Designing a minibinder for a Leptospira STAS domain-containing protein

The target is a STAS domain-containing protein from Leptospira.

Target sequence: MQQLQESTIYPDKNSFRIEFRRNICSVETEEIQEILSQIREIRPDNVILDMTPVVAIPLMVLNRILKLISELKKDQIQVSEVKLSEGLQLVFSKLKINLG

Starting minibinder: NKKEITKRKEAMYELEYEIHKEVLEKMPDSDNAFEAFAQFYKWLKNLLKDDDSPKLRKILKKMLKFVKEKHPDRLDEFYEIVNQ

Folding the sequences together gives this model.
Amino acid sequence: MQQLQESTIYPDKNSFRIEFRRNICSVETEEIQEILSQIREIRPDNVILDMTPVVAIPLMVLNRILKLISELKKDQIQVSEVKLSEGLQLVFSKLKINLG
Amino acid sequence: NKKEITKRKEAMYELEYEIHKEVLEKMPDSDNAFEAFAQFYKWLKNLLKDDDSPKLRKILKKMLKFVKEKHPDRLDEFYEIVNQ
Repeated sequence: MQQLQESTIYPDKNSFRIEFRRNICSVETEEIQEILSQIREIRPDNVILDMTPVVAIPLMVLNRILKLISELKKDQIQVSEVKLSEGLQLVFSKLKINLG
Repeated sequence: NKKEITKRKEAMYELEYEIHKEVLEKMPDSDNAFEAFAQFYKWLKNLLKDDDSPKLRKILKKMLKFVKEKHPDRLDEFYEIVNQ
């Protein structure tokens, strides 16, 4: 378990879990790059993205999250679950975002 | 380039305001929708501390007006969330 500025990561070769802790997610690009670097080093079987605590995410920050997922897909690392709060589910629905 | 990038960011903030407003209009009793609206206001207000923007000030005014007009009974709660 490692606490970053906005997230807690649980490195594991089987299931690498990322939990965003803040009610409003304001994660910066540098933190996303750190997470991506650790995932690339470990190459876990799958990644779990837990955004359940998050009630709000500025669209710029959402783009950083979507880019993280896109980079993992490009690296052939499976994102097996993306957990969303009810509020974020509504936002994703309005934006026509389908994470799978 | 810098001015064009700034305009794109402001347009995204305007879009996000409209999305949060629409969600709260469709779910007026949702505590999560109300908190999301308030948290977005707080986030924008903090951006003004570092980068003054007339557009962001206008968005903040619209958001506060929305709460005063549509959720006057939760205005004290709104301020509590924003001032955390």

Every structure and every change in binding described here comes from computation, not from measurement.

Step 1. Here the binder swaps p.Glu16Asp and p.Gln39His greatly raise predicted binding. The starting design cannot be placed reliably on the target, but this variant can. Asp16, in binder helix 1, rests against target Pro58 and Leu59 and hydrogen bonds to the Leu59 backbone, while His39, in helix 2, meets target Asn23. The shorter acid may suit a close approach to the backbone, though neither swap can be credited alone. The variant becomes the working design.

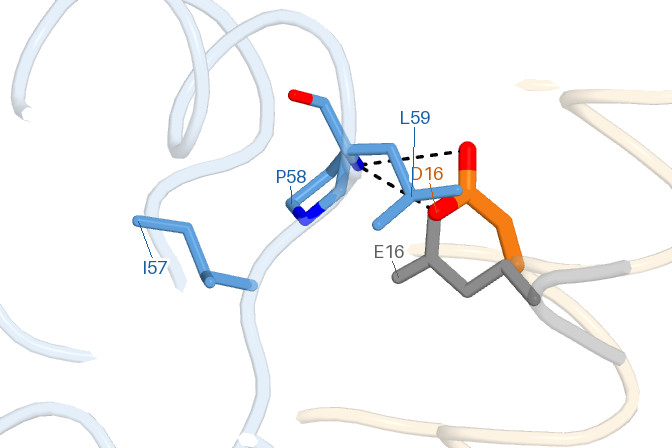
The p.Glu16Asp swap, with the old side chain in gray, the new one in orange and target Ile57, Pro58 and Leu59 in blue. Throughout, dashed lines are the polar contacts of just the one model drawn; the text counts only contacts that most of the models share.

Step 2. Against the target, p.Met27Phe makes for a worse predicted binder. Met27, in a binder loop, only grazes target Glu86 and Gly87, whereas phenylalanine sits against Glu86. A rigid aromatic ring may suit this acidic neighbor less than a flexible chain does. Met27 stays.

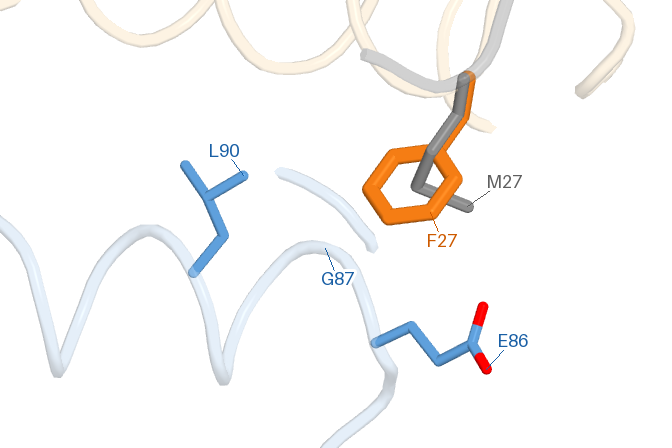
The p.Met27Phe swap beside target Glu86, Gly87 and Leu90.

Step 3. The variant with p.Glu22Arg and p.Glu35Asp is predicted to bind far less strongly than the working design. Binder Glu22, in helix 1, and Glu35, in helix 2, form salt bridges with target Lys94 and Arg22, respectively. After the swaps, no reliable binding arrangement emerges. Reversing one charge and shortening the other side chain could upset both pairings, but their effects cannot be separated. Both glutamates stay.

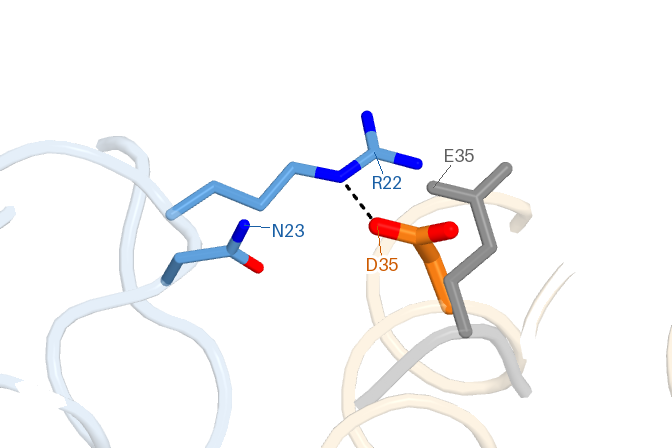
The p.Glu35Asp swap with target Arg22 and Asn23.

Step 4. With p.Val23Trp, the modelled complex seems much more loosely bound. Val23, in binder helix 1, lightly brushes target Val55, Ala56, Gly87 and Val91. Tryptophan leans on target Gly87 and Leu90, but binder Ile19 loses target Val91, and binder His20 loses target Ala56 and Ile57. The bulky ring probably wedges its neighbors away, and the swap is dropped.

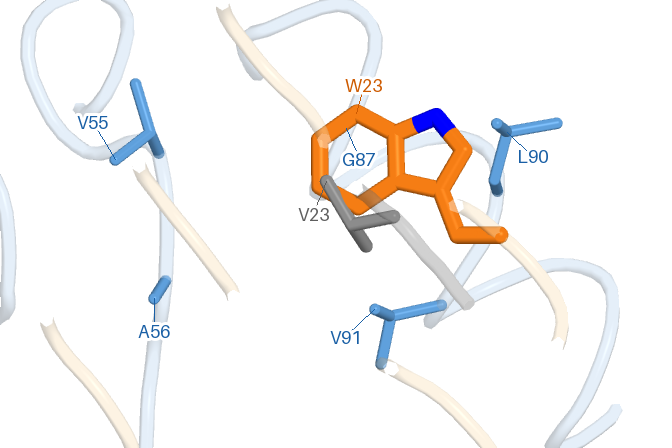
The p.Val23Trp swap among target Val55, Ala56, Gly87, Leu90 and Val91.

Step 5. Here p.Val23Ile with p.Asp52Pro lowers predicted binding. Binder Ile23 reaches target Ala56 and Gly87, yet binder Ile19 again loses target Val91. Binder position 52, in a loop, makes no lasting target contact in either form. Even slight extra bulk at 23 may disturb the fit, although the proline could also contribute. Neither swap is kept.

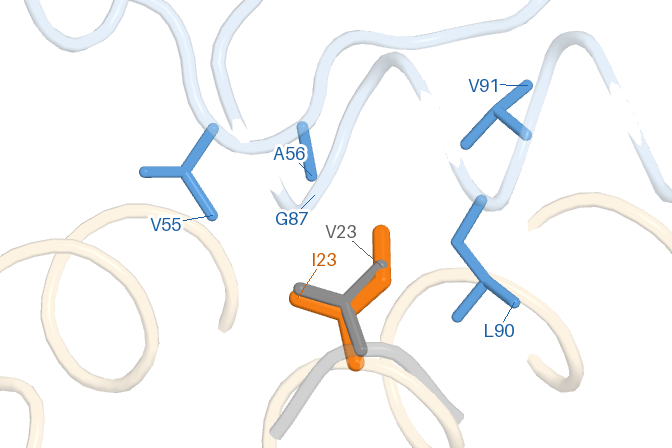
The p.Val23Ile swap among target Val55, Ala56, Gly87, Leu90 and Val91.

Step 6. Against the target, p.Leu15Ala is expected to make a far worse binder. Leu15, in binder helix 1, lies against target Leu59, which alanine can hardly reach. The binder shifts, its His20 leaving target Ala56 and Ile57 and its Lys26 leaving target Leu90. The hydrophobic contact between the two leucines thus appears to hold the helix in place. Leu15 stays.

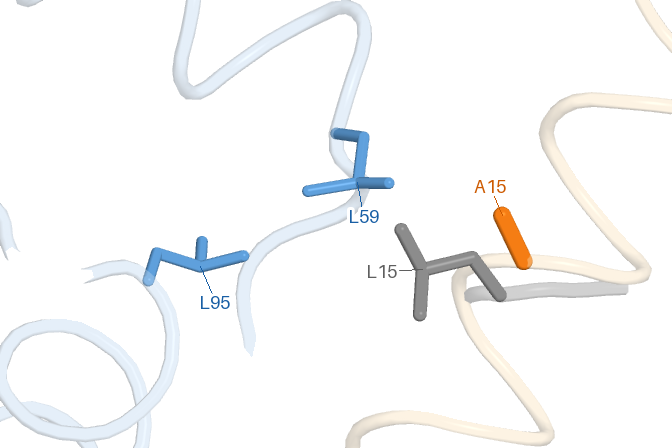
The p.Leu15Ala swap near target Leu59 and Leu95.

Step 7. The p.Asn32Arg variant is predicted to bind more strongly than the working design. Asn32, in binder helix 2, touches target Arg22 and Val55 and hydrogen bonds to the backbone of target Pro53. Arginine keeps the Val55 contact and bonds instead to the backbone of target Thr52, while binder Met27 settles against target Glu86 and Leu90. The swap also puts a positive charge near target Arg22, which is normally unfavorable, so the contacts leave the cause of the gain unclear. Arg32 joins the working design.

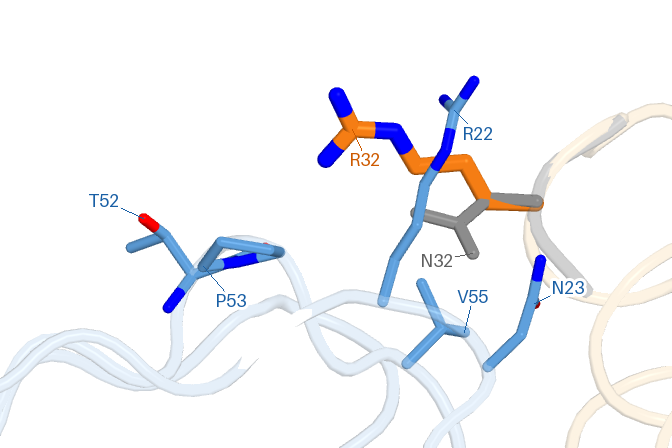
The p.Asn32Arg swap with target Arg22, Asn23, Thr52, Pro53 and Val55.

Step 8. With p.Met27Lys and p.Arg32Trp, the computed complex seems far more loosely bound. Binder Lys27 only skims target Glu86 and Leu90, where methionine sits closely. Binder Trp32 gives up the backbone hydrogen bond and lies against target Val55 and Gly87. The binder moves, and its His20 loses target Ile57 and Pro58. The new charge, the large ring or both could be responsible, and the pair is discarded.

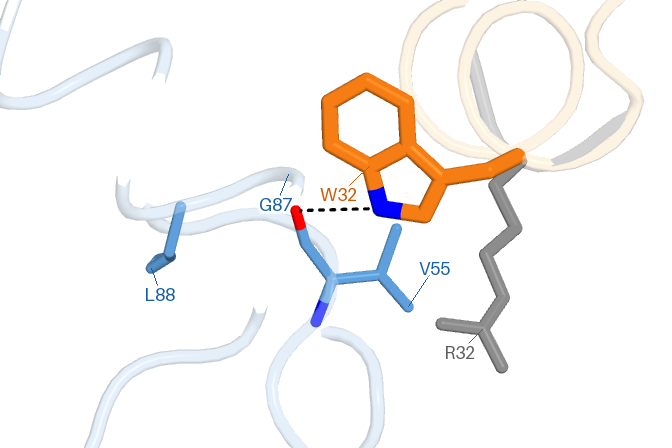
The p.Arg32Trp swap near target Val55, Gly87 and Leu88, with the old binder overlaid on the new pose.

Step 9. Here p.Asn1Ser lowers predicted binding. Neither residue at the binder's amino terminus holds a contact with the target. Binder Trp43 trades target Ser26 for Met60, but the contacts offer no clear explanation of the result. Asn1 stays.

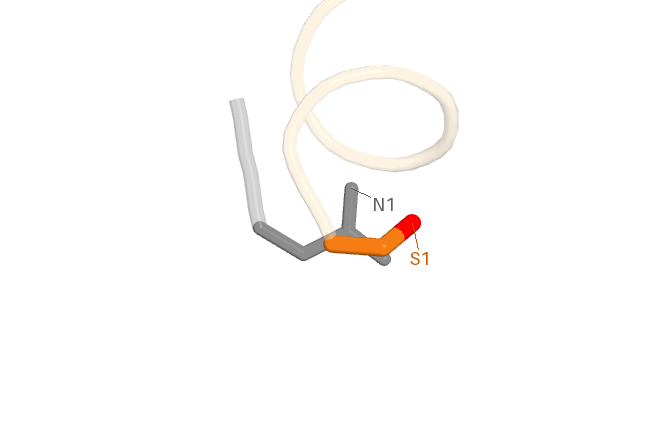
The p.Asn1Ser swap, with the old binder overlaid on the new pose and no target residue near enough to draw.

Step 10. Against the target, p.His20Tyr makes for a better binder in the prediction. At this position in binder helix 1, both rings lie against target Ala56, Ile57 and Pro58. Elsewhere, binder Arg32 gains a hydrogen bond to the backbone of target Pro53, and binder Phe40 reaches target Cys25. The larger aromatic side chain probably covers this nonpolar stretch of target loop more fully. Tyr20 is carried forward.

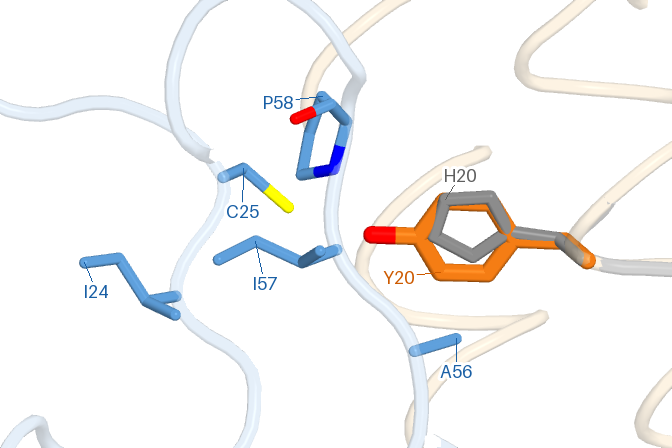
The p.His20Tyr swap with target Ile24, Cys25, Ala56, Ile57 and Pro58.

Step 11. The variant with p.Glu22Ala and p.Lys26Arg is expected to bind about as strongly as the working design. In binder helix 1, Ala22 gives up the salt bridge to target Lys94, while Arg26 rests on target Leu90 as lysine does. Either that bridge contributes little or the arginine offsets its loss. The working design is unchanged.

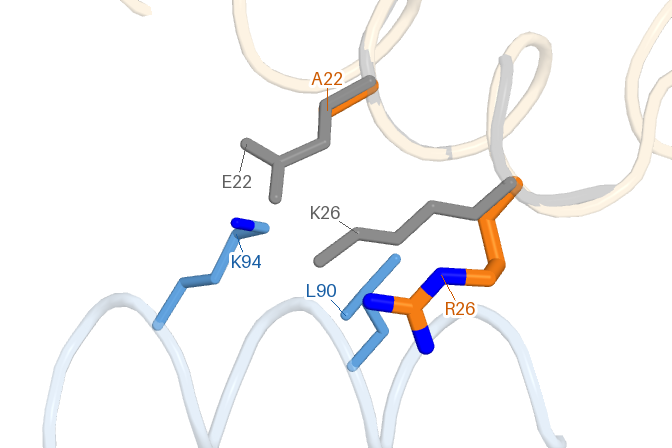
The p.Glu22Ala and p.Lys26Arg swaps beside target Leu90 and Lys94.

Step 12. With p.Phe40Asn, the modelled complex seems much more loosely bound. Phe40, in binder helix 2, spans target Cys25 and Pro58, whereas asparagine finds no stable partner on the target. Binder Asp16 and Tyr20 also lose Pro58, despite gaining other contacts. The phenyl ring appears to complete a nonpolar cluster around this proline, which a small polar amide cannot do. Phe40 stays.

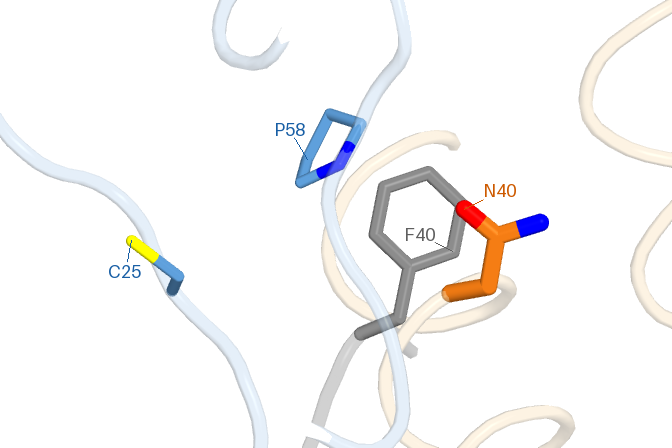
The p.Phe40Asn swap with target Cys25 and Pro58.

Step 13. Here p.Arg32Thr with p.Ala33Leu sharply lowers predicted binding. In binder helix 2, Thr32 keeps target Val55 but loses the backbone hydrogen bonds. Binder Ala33 only just reaches Val55, whereas leucine presses on target Gly87. The binder shifts, and its Tyr20 no longer nestles against target Ile57 and Pro58. Added bulk at 33 may force the move, though the swaps are not tested separately. Both are dropped.

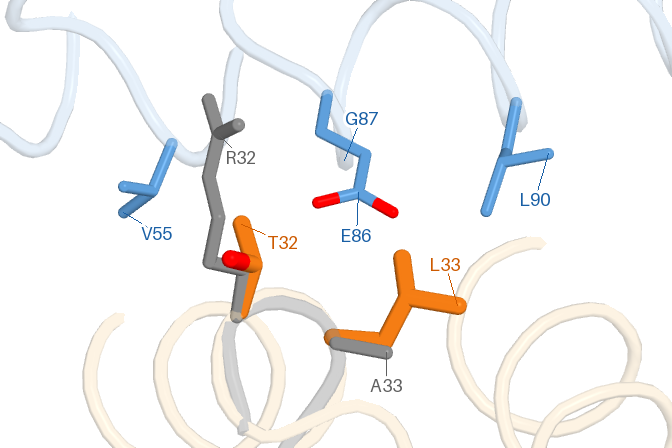
The p.Arg32Thr and p.Ala33Leu swaps near target Val55, Glu86, Gly87 and Leu90, with the old binder overlaid on the new pose.

Step 14. Against the target, p.Met12Phe and p.His39Leu make for a worse predicted binder. Phe12, in binder helix 1, covers target Leu59 and Met60 as methionine does. Binder Leu39 still touches target Asn23 but lacks the histidine's hydrogen bond to it, and the bond from the backbone of binder Ala36 to Asn23 also disappears. Depriving that amide of partners is a plausible cost, though Phe12 may play a part. Neither swap is kept.

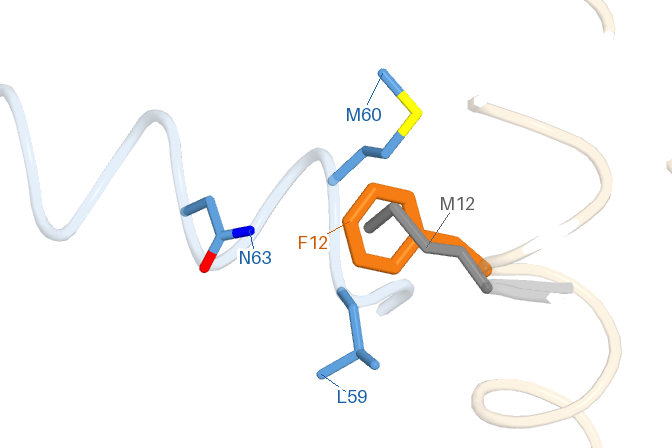
The p.Met12Phe swap beside target Leu59, Met60 and Asn63.

Step 15. The p.Arg32Glu variant is computed to bind about as strongly as the working design. Glutamate keeps target Val55 and removes the like-charge pairing with target Arg22. However, the backbone bonds to target Thr52 and Pro53 vanish, as does the salt bridge from binder Glu35 to Arg22. These effects may cancel, or each may be small. Arg32 stays.

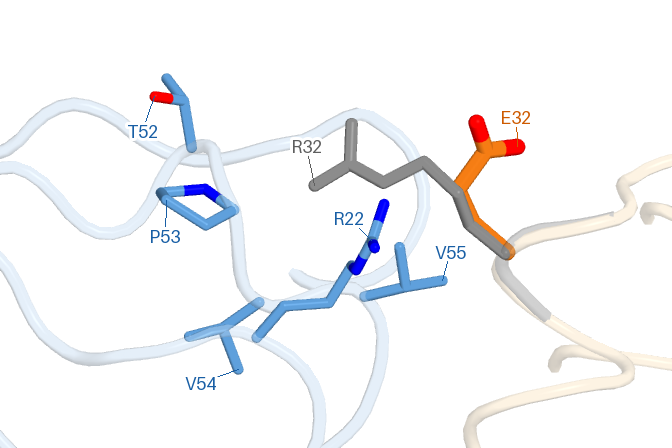
The p.Arg32Glu swap with target Arg22, Thr52, Pro53, Val54 and Val55.

Step 16. With p.Arg32Ala, the predicted complex seems about as tightly bound. Alanine also touches target Val55 without bonding to the backbone. Arginine's charge and hydrogen bonds therefore seem to bring little net benefit, and the gain in step 7 may owe more to removing asparagine, although that comparison precedes binder Tyr20. The working design keeps Arg32.

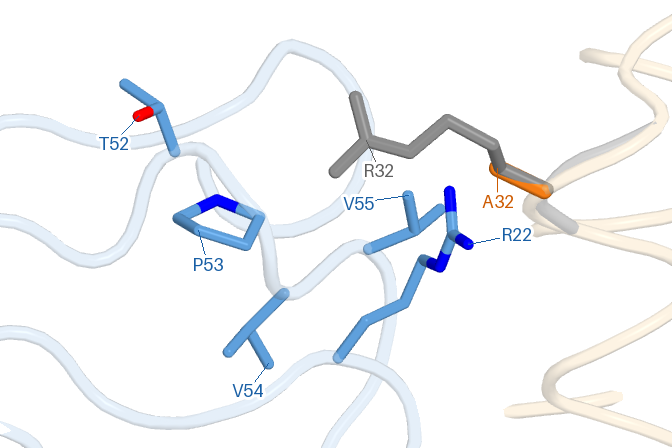
The p.Arg32Ala swap with target Arg22, Thr52, Pro53, Val54 and Val55.

The best design overall is the one from step 10, carrying p.Glu16Asp, p.His20Tyr, p.Asn32Arg and p.Gln39His. It is predicted to bind far better than the start, with a confidently modelled interface.

Final sequence: NKKEITKRKEAMYELDYEIYKEVLEKMPDSDRAFEAFAHFYKWLKNLLKDDDSPKLRKILKKMLKFVKEKHPDRLDEFYEIVNQ

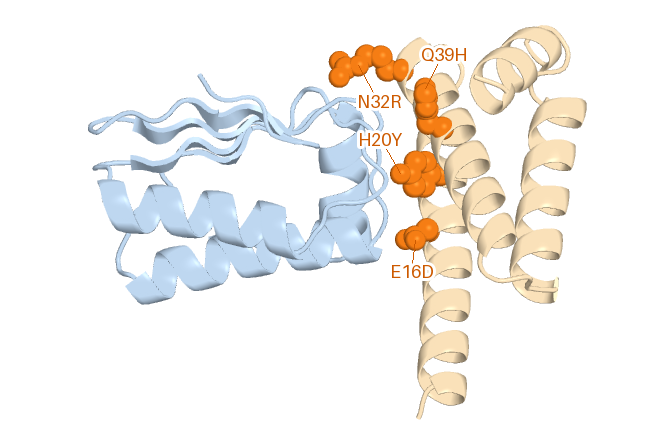
The whole final complex, with the target in pale blue, the binder in pale orange and the side chains that differ from the start as orange spheres.

The predictions favor a binder that covers the target's nonpolar stretch from Ala56 to Met60. On the binder, that means a full-sized hydrophobic side chain at 15 for target Leu59, tyrosine at 20 along the target loop, and phenylalanine at 40 against target Cys25 and Pro58. Binder Met12, Ile19, Met27 and Trp43 extend this surface. Among polar residues, binder Asp16 and His39 are favored as a pair, hydrogen bonding to the target's Leu59 backbone and Asn23. Binder Glu22 and Glu35 complement target Lys94 and Arg22, though Glu22 appears dispensable when binder position 26 is arginine. Binder position 32 accepts arginine, glutamate or alanine about equally.

The predictions argue against trimming binder Leu15, putting a small polar residue at 40, or adding an aromatic ring at 23 or 27. Paired swaps suggest, less certainly, avoiding even modest extra bulk at 23 or 33, a positive charge at 22 combined with a shorter acid at 35, and a side chain at 39 that cannot hydrogen bond.